# Side-chain preferences at a minibinder interface with CasB

A phenylalanine on a helix of the target lies at the centre of this binding site, with a proline nearby and charged residues around it. The target is CasB, a protein of the CRISPR CASCADE complex from Acetobacteraceae, and its partner is a 67-residue minibinder. None of these binders has been made or assayed; all structures and binding effects are predictions.

Target sequence: MSLSPDAAAAWWHDLQGGEGGRRGKDRAALARLRRCARVAEAMQEPAAFDLFHRCGGRSEEDLPKVALVAAVLSHARENSAPQWVARAIGPESPDKPESARMKPLRFRRLMEAETPDELLTGFRRLLALTGGKANIRDLAWALFFWSEKTRITWTYRYWDAEAPHATAKETAA

Starting binder: MTLVEILKLAVKYMTKEQVKIYMRYYLRNNGNPSKEEIEEARKFLKEVDPDLADFLDEVLKELEEEN

Here is the predicted structure of the unmutated complex.
Amino acid sequence: MSLSPDAAAAWWHDLQGGEGGRRGKDRAALARLRRCARVAEAMQEPAAFDLFHRCGGRSEEDLPKVALVAAVLSHARENSAPQWVARAIGPESPDKPESARMKPLRFRRLMEAETPDELLTGFRRLLALTGGKANIRDLAWALFFWSEKTRITWTYRYWDAEAPHATAKETAA
Amino acid sequence: MTLVEILKLAVKYMTKEQVKIYMRYYLRNNGNPSKEEIEEARKFLKEVDPDLADFLDEVLKELEEEN
Repeated sequence: MSLSPDAAAAWWHDLQGGEGGRRGKDRAALARLRRCARVAEAMQEPAAFDLFHRCGGRSEEDLPKVALVAAVLSHARENSAPQWVARAIGPESPDKPESARMKPLRFRRLMEAETPDELLTGFRRLLALTGGKANIRDLAWALFFWSEKTRITWTYRYWDAEAPHATAKETAA
Repeated sequence: MTLVEILKLAVKYMTKEQVKIYMRYYLRNNGNPSKEEIEEARKFLKEVDPDLADFLDEVLKELEEEN
């Protein structure tokens, strides 16, 4: 079994008040998660343990990564599916890099993040730049499966570039 | 992970009050654990802190009364 981004999205929706507002927004849990500057702080939070159980955490080894996702998602205020997070922060066009919500150098530094604390810092800043708007499932997926493949995919999306084997339009141009 | 396995991690990282908060999350959000899971958790909590075992029973009683 692997960690579930769908479960993370559901967990996030529940904290916002649940579907249709059946639950009250859990302001205390969100406030505590938002104050975490380090993943070790998030590892002490009841809401992060709730995510750990719900997303399929199997052992203590999974806790830091799940706590990272809980802390990052606590800064998201609005789900903006289906747009990819990387596309939302990228430039309007290739010749206008300054139009990007996250400028290219800052984006490159985010892609170079290696530790959970670096990811927490970088993705908190990403969410500040988007005003708390993000595709929640996409964000959880990227963090659960942070890898070179994920970084490459995010780079294509950031620049609004077509992946290899795209349509003949790329070759004709 | 079972309820008792998660509670063993919770007491390792959390204060008593945070563990109580987590128990509410678990029971409210994750359905009804089996009677066997509850009994195993109760035994563990009694060994660590009887107040936590009492609290588990209080939450379970609350959920029954809502039905």

That phenylalanine, target F49, meets binder L9, A10 and Y13 from helix 1, M14 from the following loop, and Y22 from helix 2. Each trial makes one swap in the template, the best design so far.

## 1. Y25F

Y25F, in helix 2, is predicted to weaken binding. Phenylalanine still lies against target P46, A47 and D50 and adds L15, but loses the tyrosine's hydrogen bond to target D26. A polar group facing this acidic patch appears to be worth more than extra nonpolar contact.

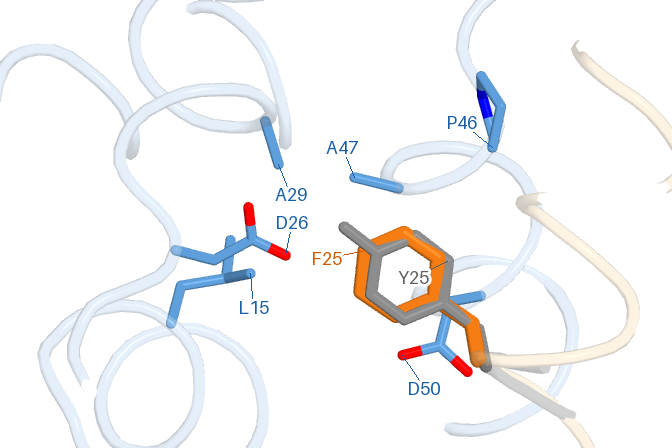
Y25F beside target L15, D26, P46, A47 and D50, with the old side chain gray, the new one orange and target residues blue. The close-ups each come from a single predicted structure, whose polar contacts are dashed; the text counts only contacts that most of the models share.

## 2. M1T

At the binder's N-terminus, M1T lowers predicted affinity. Methionine rests against target F52, G57 and R58, whereas threonine offers only a hydrogen bond to the G57 backbone. Binder N29 also loses its hydrogen bond to target D50. The shorter side chain probably gives up useful packing.

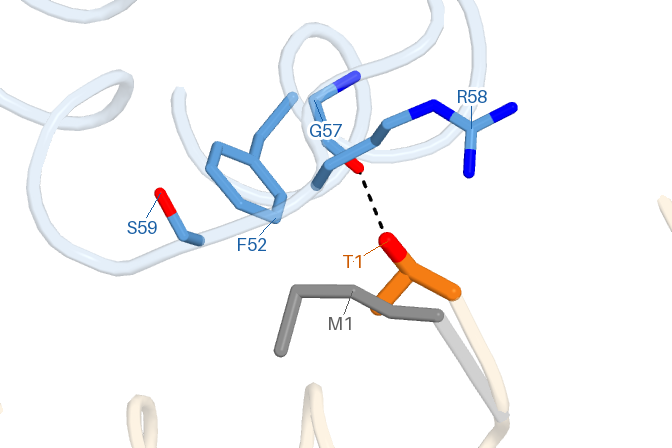
M1T with target F52, G57, R58 and S59.

## 3. L9D

L9D, in helix 1, is predicted to be strongly deleterious. Leucine nestles against target F49, F52 and E60; with aspartate, the binder cannot be placed reliably. A carboxylate would plausibly be ill suited to a spot bordered by aromatic rings and another acid.

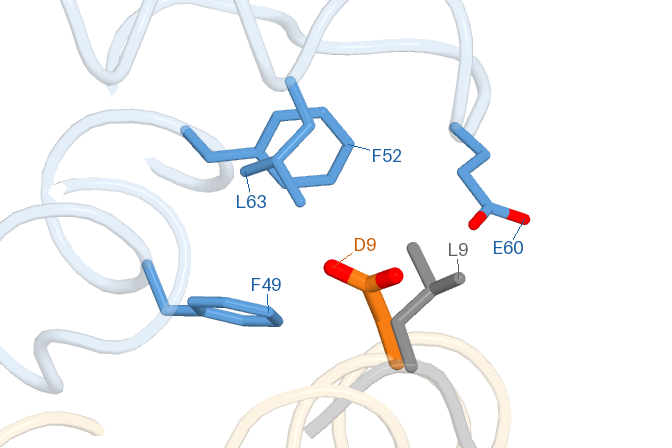
L9D laid onto the template's pose, with target F49, F52, E60 and L63.

## 4. M1Q

The swap M1Q is predicted to weaken binding. Glutamine keeps contact with target F52 and R58 and hydrogen-bonds to the R58 backbone, but leaves G57. Together with M1T, this suggests that a backbone hydrogen bond does not compensate for methionine's nonpolar packing.

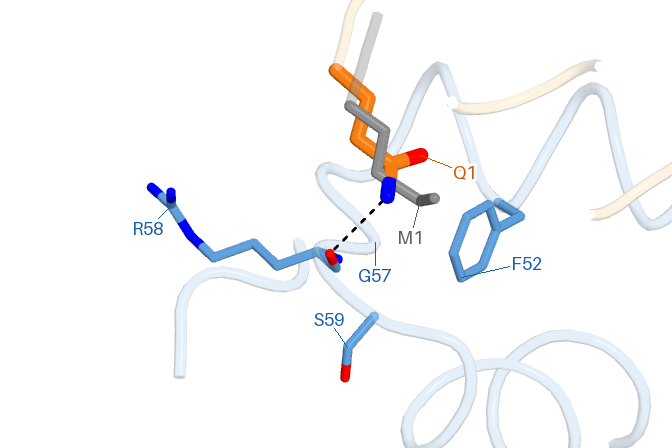
M1Q near target F52, G57, R58 and S59.

## 5. I21R

With I21R, in helix 2, predicted affinity is much lower. Arginine retains isoleucine's contact with target P46 but also reaches target R32. Repulsion between the two positive charges is the likely cost.

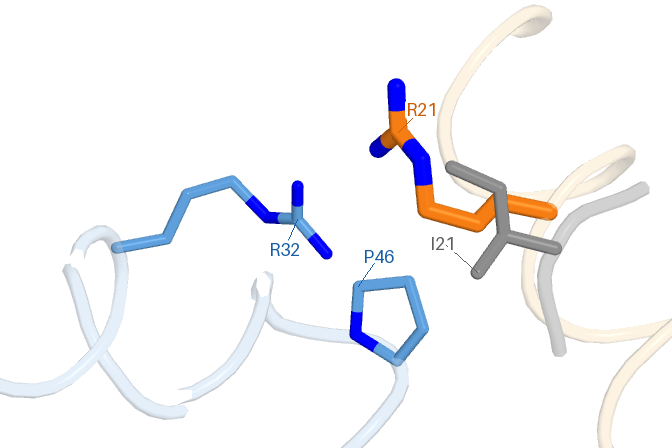
I21R with target R32 and P46.

## 6. A10V

A10V, in helix 1, is predicted to weaken binding sharply. Both side chains touch target F49, but with valine present, binder L9 loses contact with that ring. The branched side chain seems to crowd a close fit.

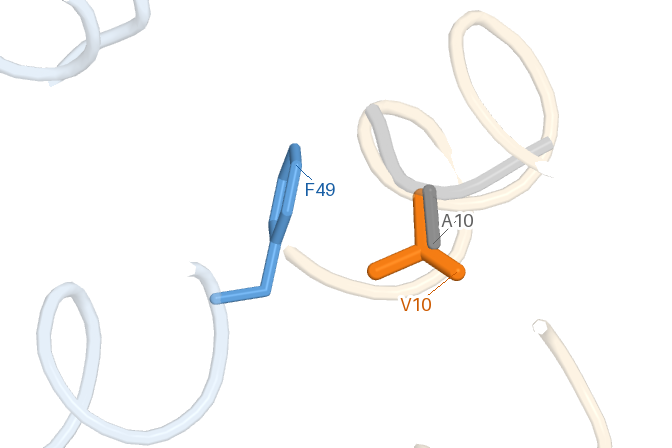
A10V beside target F49.

## 7. Y13V

Y13V, at the end of helix 1, is predicted to be highly deleterious. Tyrosine spans target M43, F49, E60 and L63 and hydrogen-bonds to E60, while valine reaches only target Q44 and F49. Losing both the broad ring and its hydroxyl probably explains the drop.

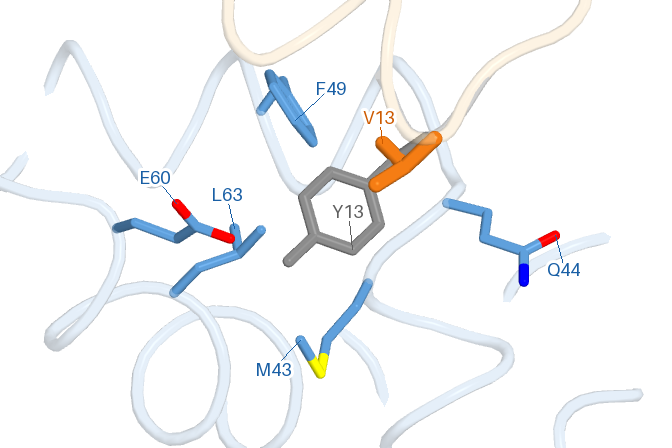
Y13V among target M43, Q44, F49, E60 and L63.

## 8. K43E

K43E, in helix 3, is predicted to be neutral, and the template keeps its lysine. Neither side chain has a lasting contact with the target, which may be why charge reversal matters so little.

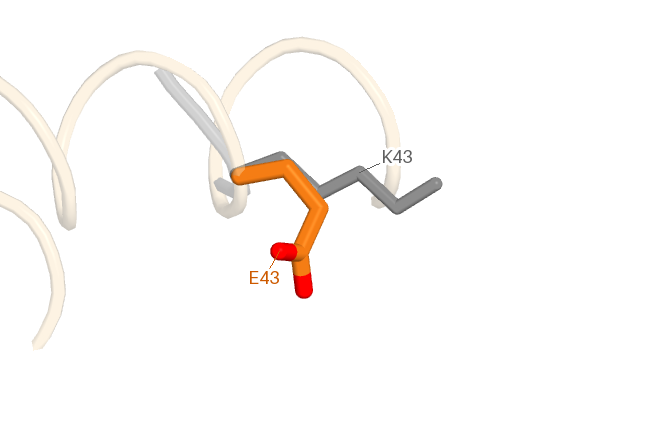
K43E, with no target residue close enough to be drawn.

## 9. Y22H

Predicted affinity is far lower with Y22H, in helix 2. Tyrosine covers target P46, F49 and D50; histidine instead meets target F49 and L63, with the binder docked differently. The larger, more hydrophobic ring may be needed to hold the original orientation.

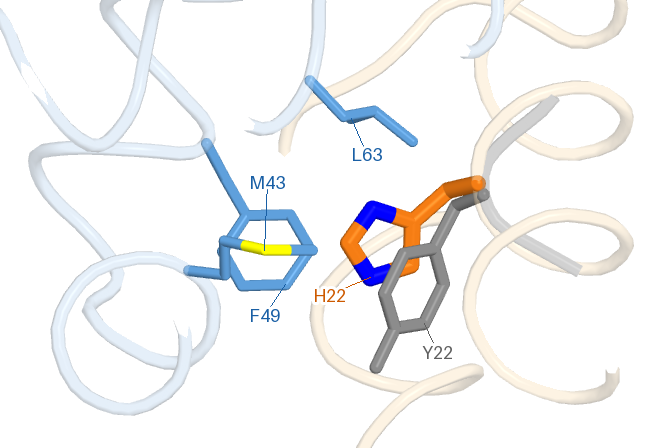
Y22H with target M43, F49 and L63, the old binder laid onto the new pose.

## 10. Y22R

Y22R is predicted to weaken binding greatly. No dependable arrangement of the complex emerges, so arginine's contacts are unknown. As with histidine, the likely problem is losing tyrosine's fit over target P46, F49 and D50.

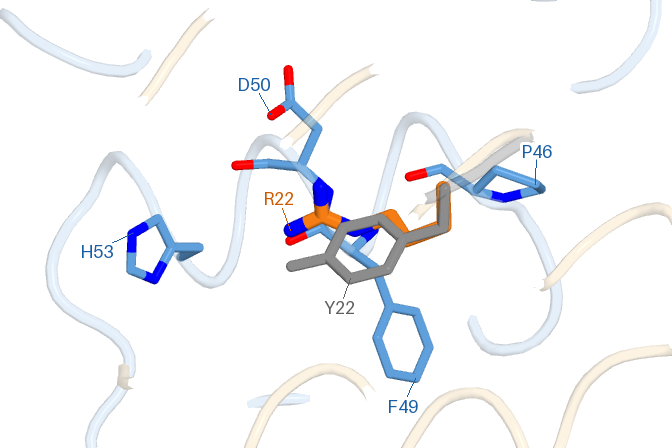
Y22R laid onto the template's pose, with target P46, F49, D50 and H53.

## 11. R28L

R28L, in helix 2, leaves predicted affinity about the same and is not retained. Arginine only grazes target R23, and leucine finds no steady partner, so the position appears peripheral.

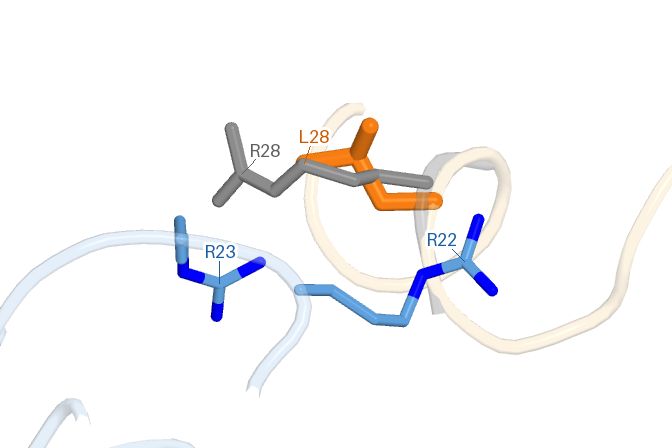
R28L near target R22 and R23.

## 12. Y13N

Y13N is predicted to be strongly deleterious. Asparagine touches only target F49, giving up M43, L63 and the hydrogen-bonded E60, although binder M14 gains contact with target Q44. Whether polar like asparagine or nonpolar like valine, a short side chain apparently cannot cover this surface.

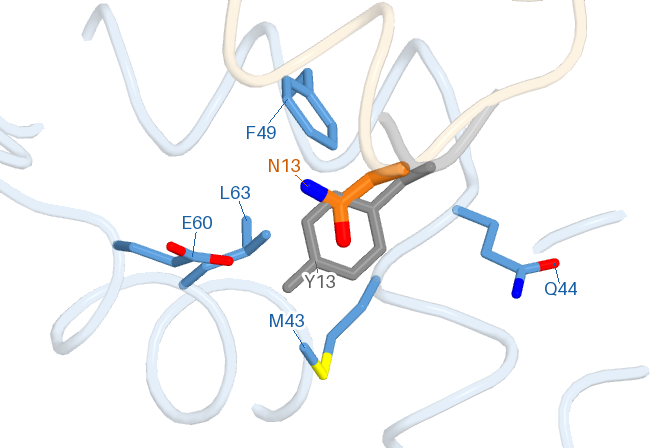
Y13N with target M43, Q44, F49, E60 and L63.

## 13. Q18K

Q18K, in helix 2, is predicted to strengthen binding. Lysine preserves glutamine's contact with target P46 and adds a salt bridge to target E45, while binder M14 picks up target Q44. The gain plausibly comes from pairing charges without sacrificing packing. This variant becomes the template.

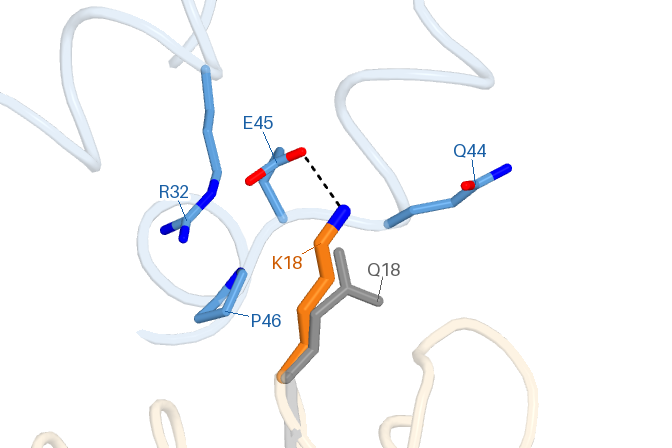
Q18K with target R32, Q44, E45 and P46.

## 14. M14L

M14L, in the loop between helices 1 and 2, is predicted to be neutral. Leucine keeps target Q44 and F49 and trades P46 for E45, while binder K18 gains a hydrogen bond to the target Q44 backbone. These changes seem to balance, and the template keeps methionine.

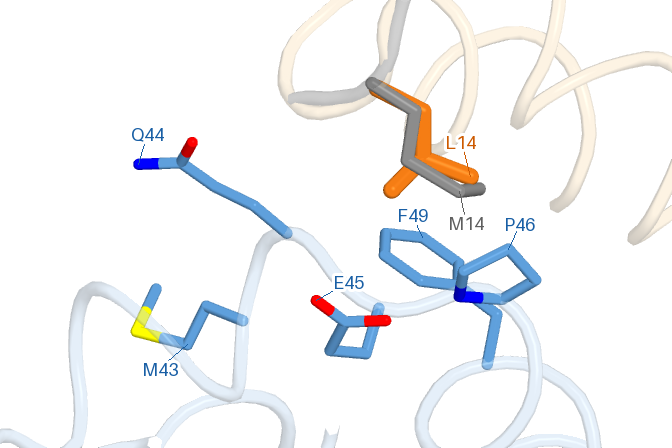
M14L beside target Q44, E45, P46 and F49.

## 15. L9R

With L9R, predicted affinity is much lower. The binder shifts, and leucine's contacts with target F49, F52 and E60 give way to arginine's with target P46, F49 and, through a hydrogen bond, the Q44 backbone. Given the aspartate result, the original niche appears to suit neither charge.

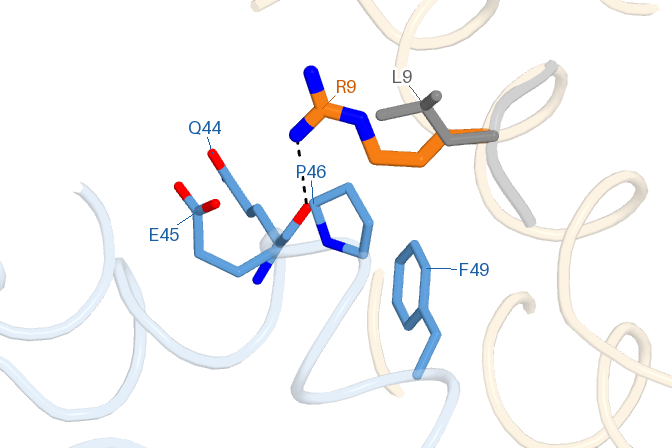
L9R with target Q44, E45, P46 and F49, the old binder laid onto the new pose.

## 16. L9H

L9H is predicted to weaken binding severely. Histidine touches target P46 and F49 but loses F52 and E60. Elsewhere, binder M1, I6 and Y13 part from target R58, F52 and M43, respectively. All three replacements are more polar than leucine, suggesting that its hydrophobic fit seats helix 1.

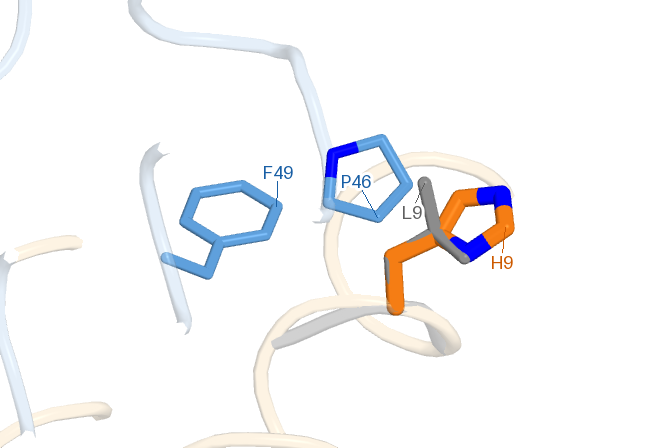
L9H with target P46 and F49, the old binder laid onto the new pose.

## 17. Y25R

Y25R is predicted to be beneficial. Where tyrosine hydrogen-bonds to target D26, arginine forms salt bridges with both D26 and D50 and still touches A47. Contact with target P46 goes, binder N30 no longer rests on target H53, and the new charge sits near target R23. The salt bridges apparently outweigh these costs, consistent with the polar preference inferred from Y25F. The swap joins the template.

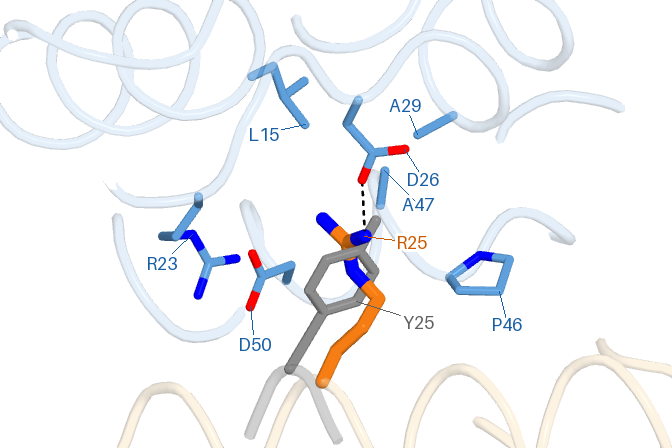
Y25R among target R23, D26, P46, A47 and D50.

## The resulting design

The best design overall carries Q18K and Y25R. Its predicted affinity is much higher than that of the starting binder, and its interface is modelled with confidence.

Final binder: MTLVEILKLAVKYMTKEKVKIYMRRYLRNNGNPSKEEIEEARKFLKEVDPDLADFLDEVLKELEEEN

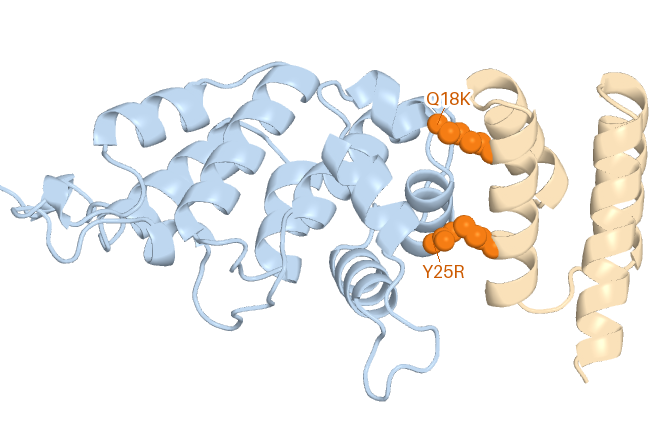
The whole final complex, with the target pale blue, the binder pale orange and the side chains changed by Q18K and Y25R as orange spheres.

## What CasB asks of a binder

The predictions favor a closely fitted, largely hydrophobic core around target F49: leucine at binder position 9, a small alanine at 10, and tyrosines at 13 and 22. Binder position 14 accepts methionine or leucine, while position 1 prefers methionine to threonine or glutamine. The swaps tried at binder positions 28 and 43 make little difference.

Around that core, the predictions favor long, positive side chains that reach target acids: binder K18 for target E45, and binder R25 for target D26 and D50. Both also lie near target arginines, but each has an acidic partner, which arginine at binder position 21 lacks as it meets target R32. Besides that unpaired charge, the changes to avoid in the binder are polar or charged residues at 9, added bulk at 10, short side chains at 13, histidine or arginine at 22, and loss of the polar group at 25.